# Minibinder variants against a Hyphomicrobiales plasmid stabilization element

An arginine on a helix of the target, a plasmid stabilization element from Hyphomicrobiales, met both an aromatic ring and acidic side chains of the starting 94-residue minibinder. The rest of the site combined a short hydrophobic stretch of strand with nonpolar and charged helical residues. All structures and binding changes described here were computed with a model, and none was measured.

Target sequence: MAPRVLILPTALDNYRLAVRETARKWSTEQAKAYSRLLRAGFEGIPEAYARVRIKKDERVGNSLFRLYKIEHHYAVYIVVDDSTFVIAAVLHERMDIPAQLRTIERLTDREYAALMGHPRPKS

Starting binder sequence: HLSRAEAQSILARLERQFEELEAEGKRIPAANPNGSPKMLAQLEATLQIIILIFNAAFYAETSIDKGKNDKAARYLSDIEAKLAELRRSIRGLQ

The binder initially engaged the target through its second helix. Each candidate was made from the working design, the best variant up to that point, and compared with it.

## L47→I + F58→D

The predicted effect of L47→I + F58→D on affinity was strongly detrimental. In binder helix 2, L47 had rested against target A114, and F58 against target I7, R39 and F42. The candidate could not be placed reliably on the target and was dropped. Putting a small, charged aspartate where a ring had covered a largely nonpolar patch was a plausible cause, although neither mutation was tested alone.

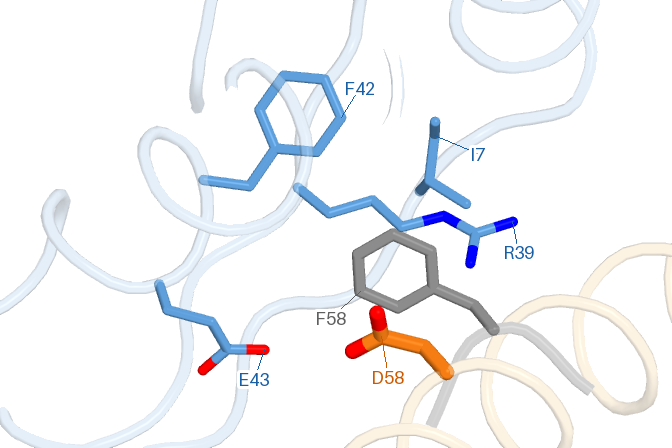
F58→D is shown with target I7, R39, F42 and E43, with the old side chain in gray, the new one in orange and target residues in blue. Each close-up shows one of several predicted models, with close polar atoms joined by dashes; the description keeps to bonds found in a majority of the models.

## I51→V

With I51→V, the modelled association with the target seemed to deteriorate. In the middle of binder helix 2, valine touched target P9 and L115 as isoleucine had, but with one carbon fewer it probably filled the space less well. Binder E44 also traded its packing against target A114 for a salt bridge with target R110. The working design kept I51.

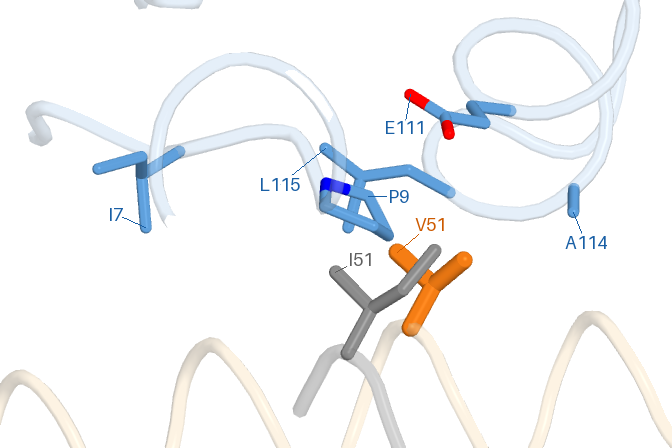
I51→V is shown among target I7, P9, E111, A114 and L115.

## Q48→V + Y59→M

Incorporating Q48→V + Y59→M was expected to reduce affinity. On binder helix 2, Q48 had hydrogen-bonded to the backbone of target A114 and L115, whereas valine kept only the packing against A114. Further along, Y59 had bonded to the backbone of target V5, and methionine found no lasting partner. Binder E44 also lost contact with A114. The cost could not be assigned to either mutation, and neither was kept.

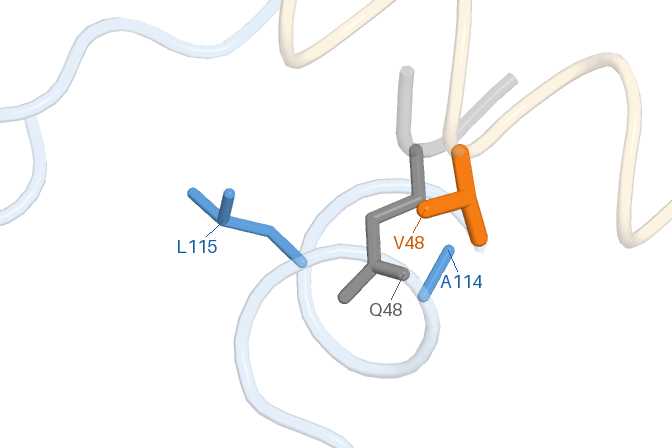
Q48→V is shown beside target A114 and L115.

## F54→I + F58→K

F54→I + F58→K greatly weakened predicted binding to the target. The two rings lay a turn apart on binder helix 2, with F54 against target I7 and L12 and F58 against target I7, R39 and F42. No dependable bound arrangement emerged without them, and the candidate was set aside. Both charges had now fared badly at binder position 58, which suggested a need for a nonpolar side chain, though each had come with a second mutation.

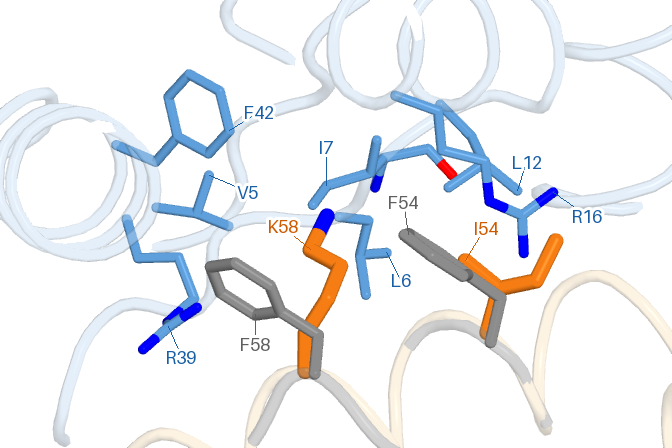
F54→I + F58→K is laid onto the earlier design's pose, near target V5, L6, I7, L12, R16, R39 and F42.

## Y59→I

The computed effect of Y59→I on affinity was severely detrimental. The binder's tyrosine had reached the backbone of V5 in the target strand, making a hydrogen bond that an isoleucine side chain cannot form. The position of the whole binder became uncertain, so no new contacts were available to show whether the lost bond or the branched shape mattered in this sequence. Y59 stayed.

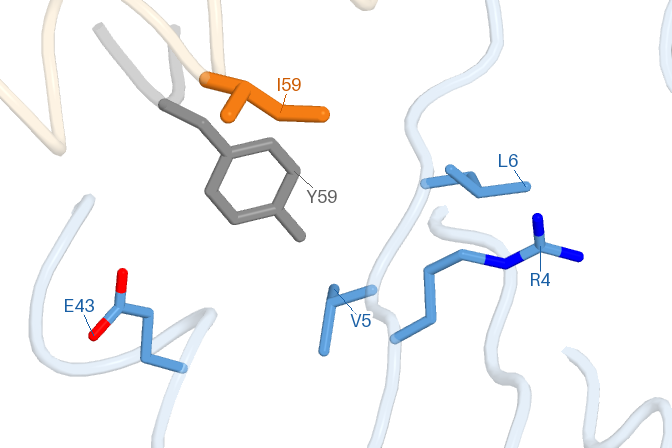
Y59→I is shown with target R4, V5, L6 and E43.

## E44→W + N55→F

With E44→W + N55→F, the predicted association deteriorated sharply. On binder helix 2, E44 had leaned on target A114, while N55 had touched target L6 and hydrogen-bonded to the backbone of target I7. The candidate yielded no trustworthy complex and was discarded. An asparagine amide suits exposed strand backbone in a way that phenylalanine cannot, but the bulk of the new tryptophan may also have contributed.

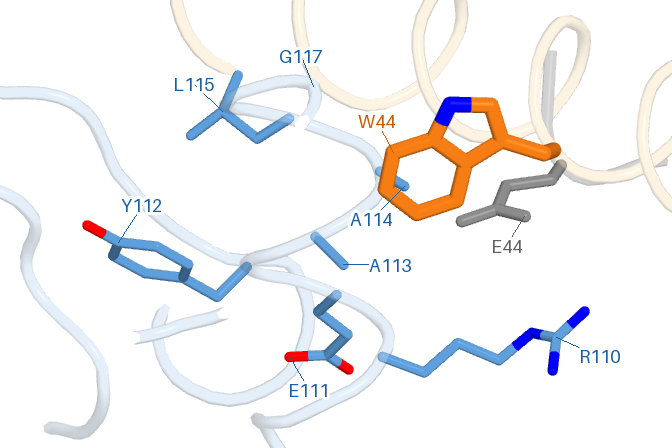
E44→W is laid onto the earlier design's pose, beside target R110 through L115 and G117.

## E61→Y

Introducing E61→Y was predicted to reduce affinity substantially. E61, late in binder helix 2, had both packed against target R39 and formed a salt bridge with it. Tyrosine preserved the packing but lost the charge pairing, the likeliest reason for the decline. Elsewhere, binder D65 gained packing against target R36, and binder E44 lost its contact with target A114. The glutamate was retained at position 61.

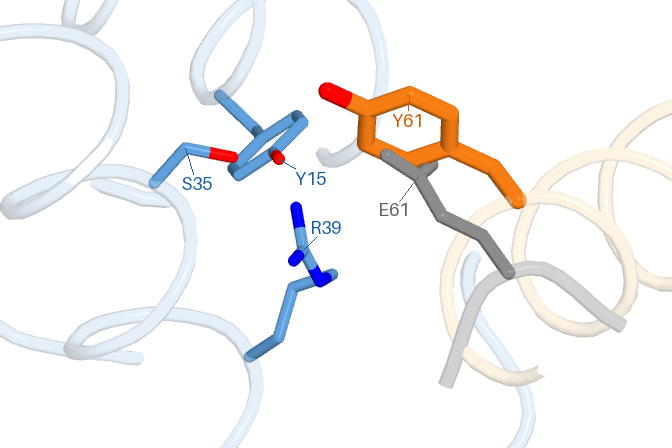
E61→Y is shown with target Y15, S35 and R39.

## Q48→K

Q48→K strengthened modelled binding to the target. The binder's new lysine still lay against target A114 but gave up glutamine's hydrogen bonds to the backbone of A114 and L115, so the contacts did not explain the gain. They did suggest that those bonds were dispensable, and that their loss alone was an unlikely explanation for the earlier result with valine. K48 entered the working design.

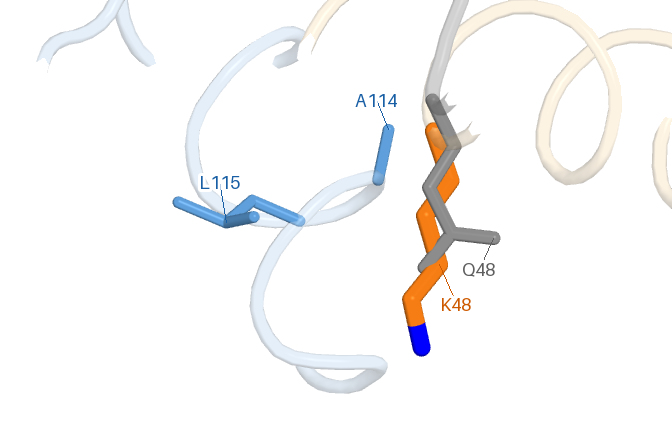
Q48→K is shown next to target A114 and L115.

## G25→W + F54→K

The expected effect of G25→W + F54→K on affinity was strongly beneficial. In binder helix 1, G25 had made no stable contact, and tryptophan just grazed target R110. On helix 2, F54 had by now settled against target P9 and L12, and lysine kept both contacts, presumably through its hydrocarbon stem, despite bringing a positive charge near target R16. These modest changes did not account for so large a gain, and neither mutation could be credited alone. Both were carried forward.

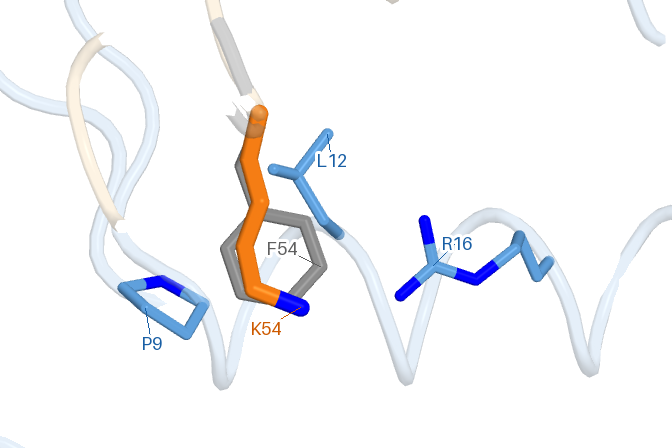
F54→K is shown with target P9, L12 and R16.

## E44→Q + S89→A

With E44→Q + S89→A, the computed association seemed to hold. Glutamine at binder position 44 rested on target A114 as glutamate had, suggesting that this contact did not need a charge. Position 89, in binder helix 3, had no persistent target contact with either side chain. The working design was left as it was.

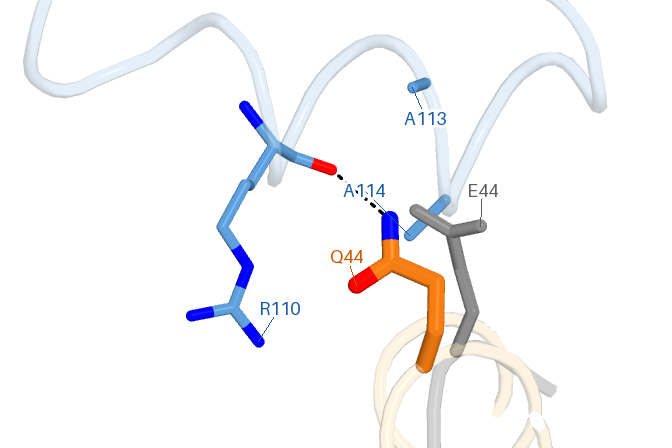
E44→Q is shown near target R110, A113 and A114.

## P29→D

Incorporating P29→D was predicted to boost affinity. The proline in binder helix 1 had not engaged the target, whereas aspartate formed a salt bridge with target R110. Binder W25 also went from grazing that arginine to packing against it. The gain probably came from giving R110 both an acidic partner and an aromatic surface, much as target R39 already had. D29 joined the working design.

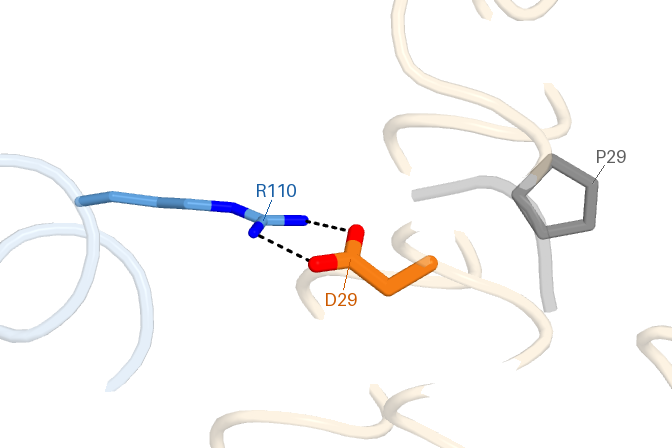
P29→D is shown with target R110, with the old binder laid onto the new pose.

## E44→R

E44→R left predicted binding essentially unchanged. In the working design, binder E44 both packed against target A114 and hydrogen-bonded to its backbone, while arginine only brushed it. Since the charge was reversed and the contact loosened at no evident cost, this position appeared to contribute little. The mutation was not adopted.

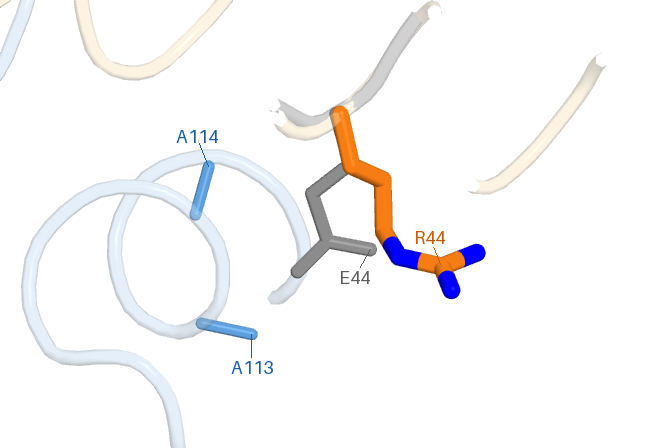
E44→R is shown beside target A113 and A114.

## W25→E + D65→W

The modelled effect of W25→E + D65→W on affinity was highly detrimental. Binder W25 had lain against target R110, and D65, late in binder helix 2, had paired with target R39. The candidate docked differently, with its E25 now forming a salt bridge to R39 and its W65 lacking a regular partner. Either mutation could have prompted the rearrangement, and the new salt bridge evidently did not compensate. Both were left behind.

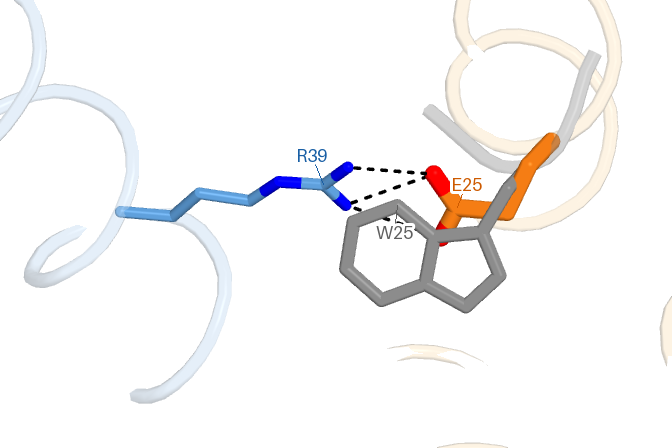
W25→E is shown with target R39, with the old binder laid onto the new pose.

## Y59→K

With Y59→K, the predicted association appeared to hold steady. Like tyrosine, the binder's lysine hydrogen-bonded to the backbone of target V5, so an aromatic ring did not seem necessary here. Binder D65 gained packing against target R36, while binder N55 lost its packing against target I7. With no clear advantage to the change, Y59 remained.

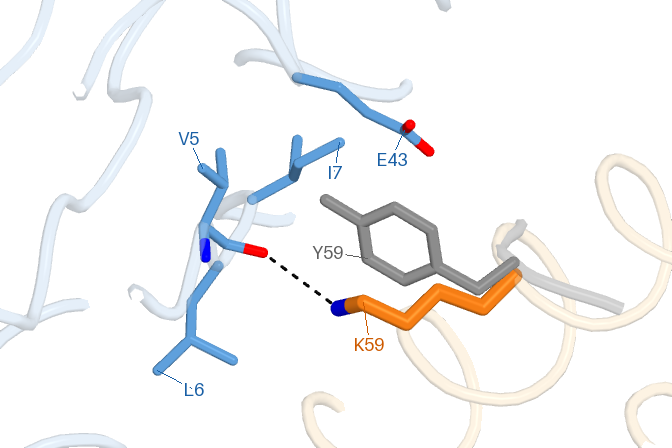
Y59→K is shown with target V5, L6, I7 and E43.

## Y59→M

Introducing Y59→M was not expected to alter affinity appreciably. Methionine lost the hydrogen bond to target V5 and made no consistent contact in its place, while binder D65 again picked up packing against target R36. The bond therefore looked dispensable in this working design, which stayed unchanged. This hinted that Q48→V had been the costly half of the earlier pair, but the binder had changed too much since then to be sure.

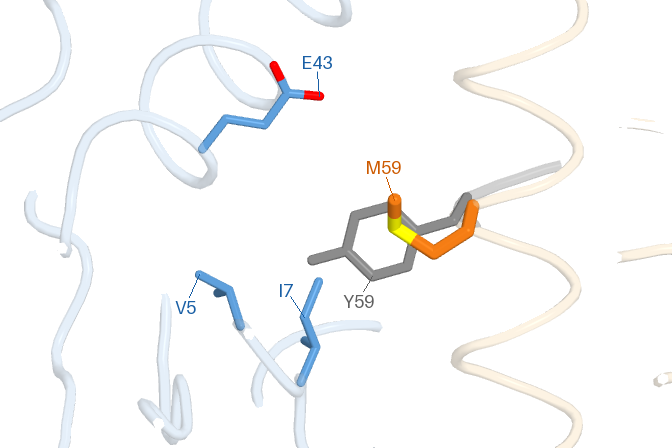
Y59→M is shown near target V5, I7 and E43.

## R4→V + Y59→I

R4→V + Y59→I left computed binding about the same. Position 4, in binder helix 1, had no stable target contact before or after, and isoleucine at position 59 gave up the bond to target V5. Y59→I alone had been very damaging in the starting design. The mutations adopted since may have made the interface more tolerant, although a contribution from R4→V could not be excluded. Neither mutation was carried forward.

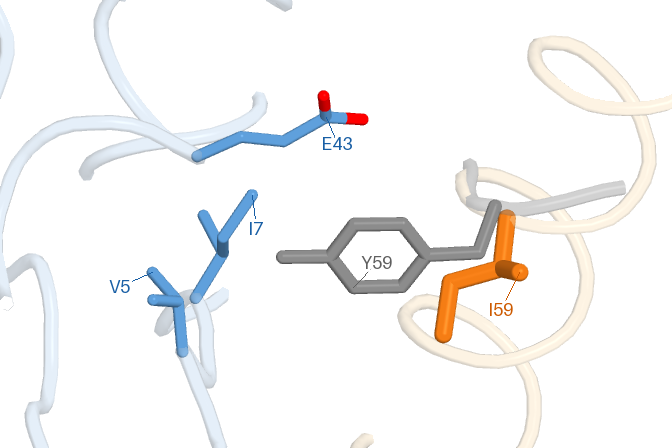
Y59→I is shown alongside target V5, I7 and E43.

## G25→W + P29→D + Q48→K + F54→K

The best design overall was the candidate that added P29→D to Q48→K and G25→W + F54→K. It ranked far above the start in predicted binding, and its interface was modelled with confidence.

Final binder sequence: HLSRAEAQSILARLERQFEELEAEWKRIDAANPNGSPKMLAQLEATLKIIILIKNAAFYAETSIDKGKNDKAARYLSDIEAKLAELRRSIRGLQ

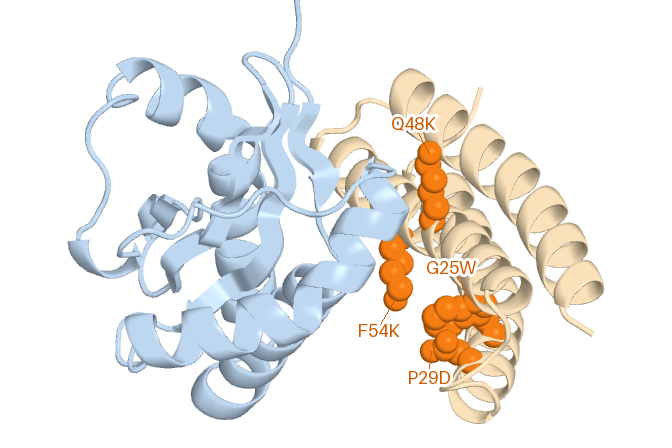
The whole final complex is shown with the target in pale blue, the binder in pale orange and the side chains that differ from the start as orange spheres.

## What the target wanted from a binder

The predictions favored nonpolar packing along the middle of binder helix 2. F58 covered target I7, L12, Y15, R39 and F42, and I51, which did better than valine, fitted against target P9, E111 and L115. Binder L47 lay against target R110 and A114, and the amide of N55 bonded to the backbone of target I7. Long, flexible lysines served at binder positions 48 and 54. The evidence for positions 47, 54, 55 and 58 came only from paired mutations.

Around this core, the predictions favored meeting target R39 and R110 with both acidic and aromatic side chains. Binder E61, D65 and F58 surrounded R39, helped by a hydrogen bond from T62, while D29 and W25 brought helix 1 onto R110. Binder K66 added a salt bridge to target E43.

The changes predicted to be worth avoiding were a smaller side chain at binder position 51 and loss of the acid at 61, and less certainly a charge at 58, a bulky ring at 55, or replacing W25 and D65 together. Position 44 accepted glutamine or arginine, whereas position 59 tolerated substitution only in the later working design.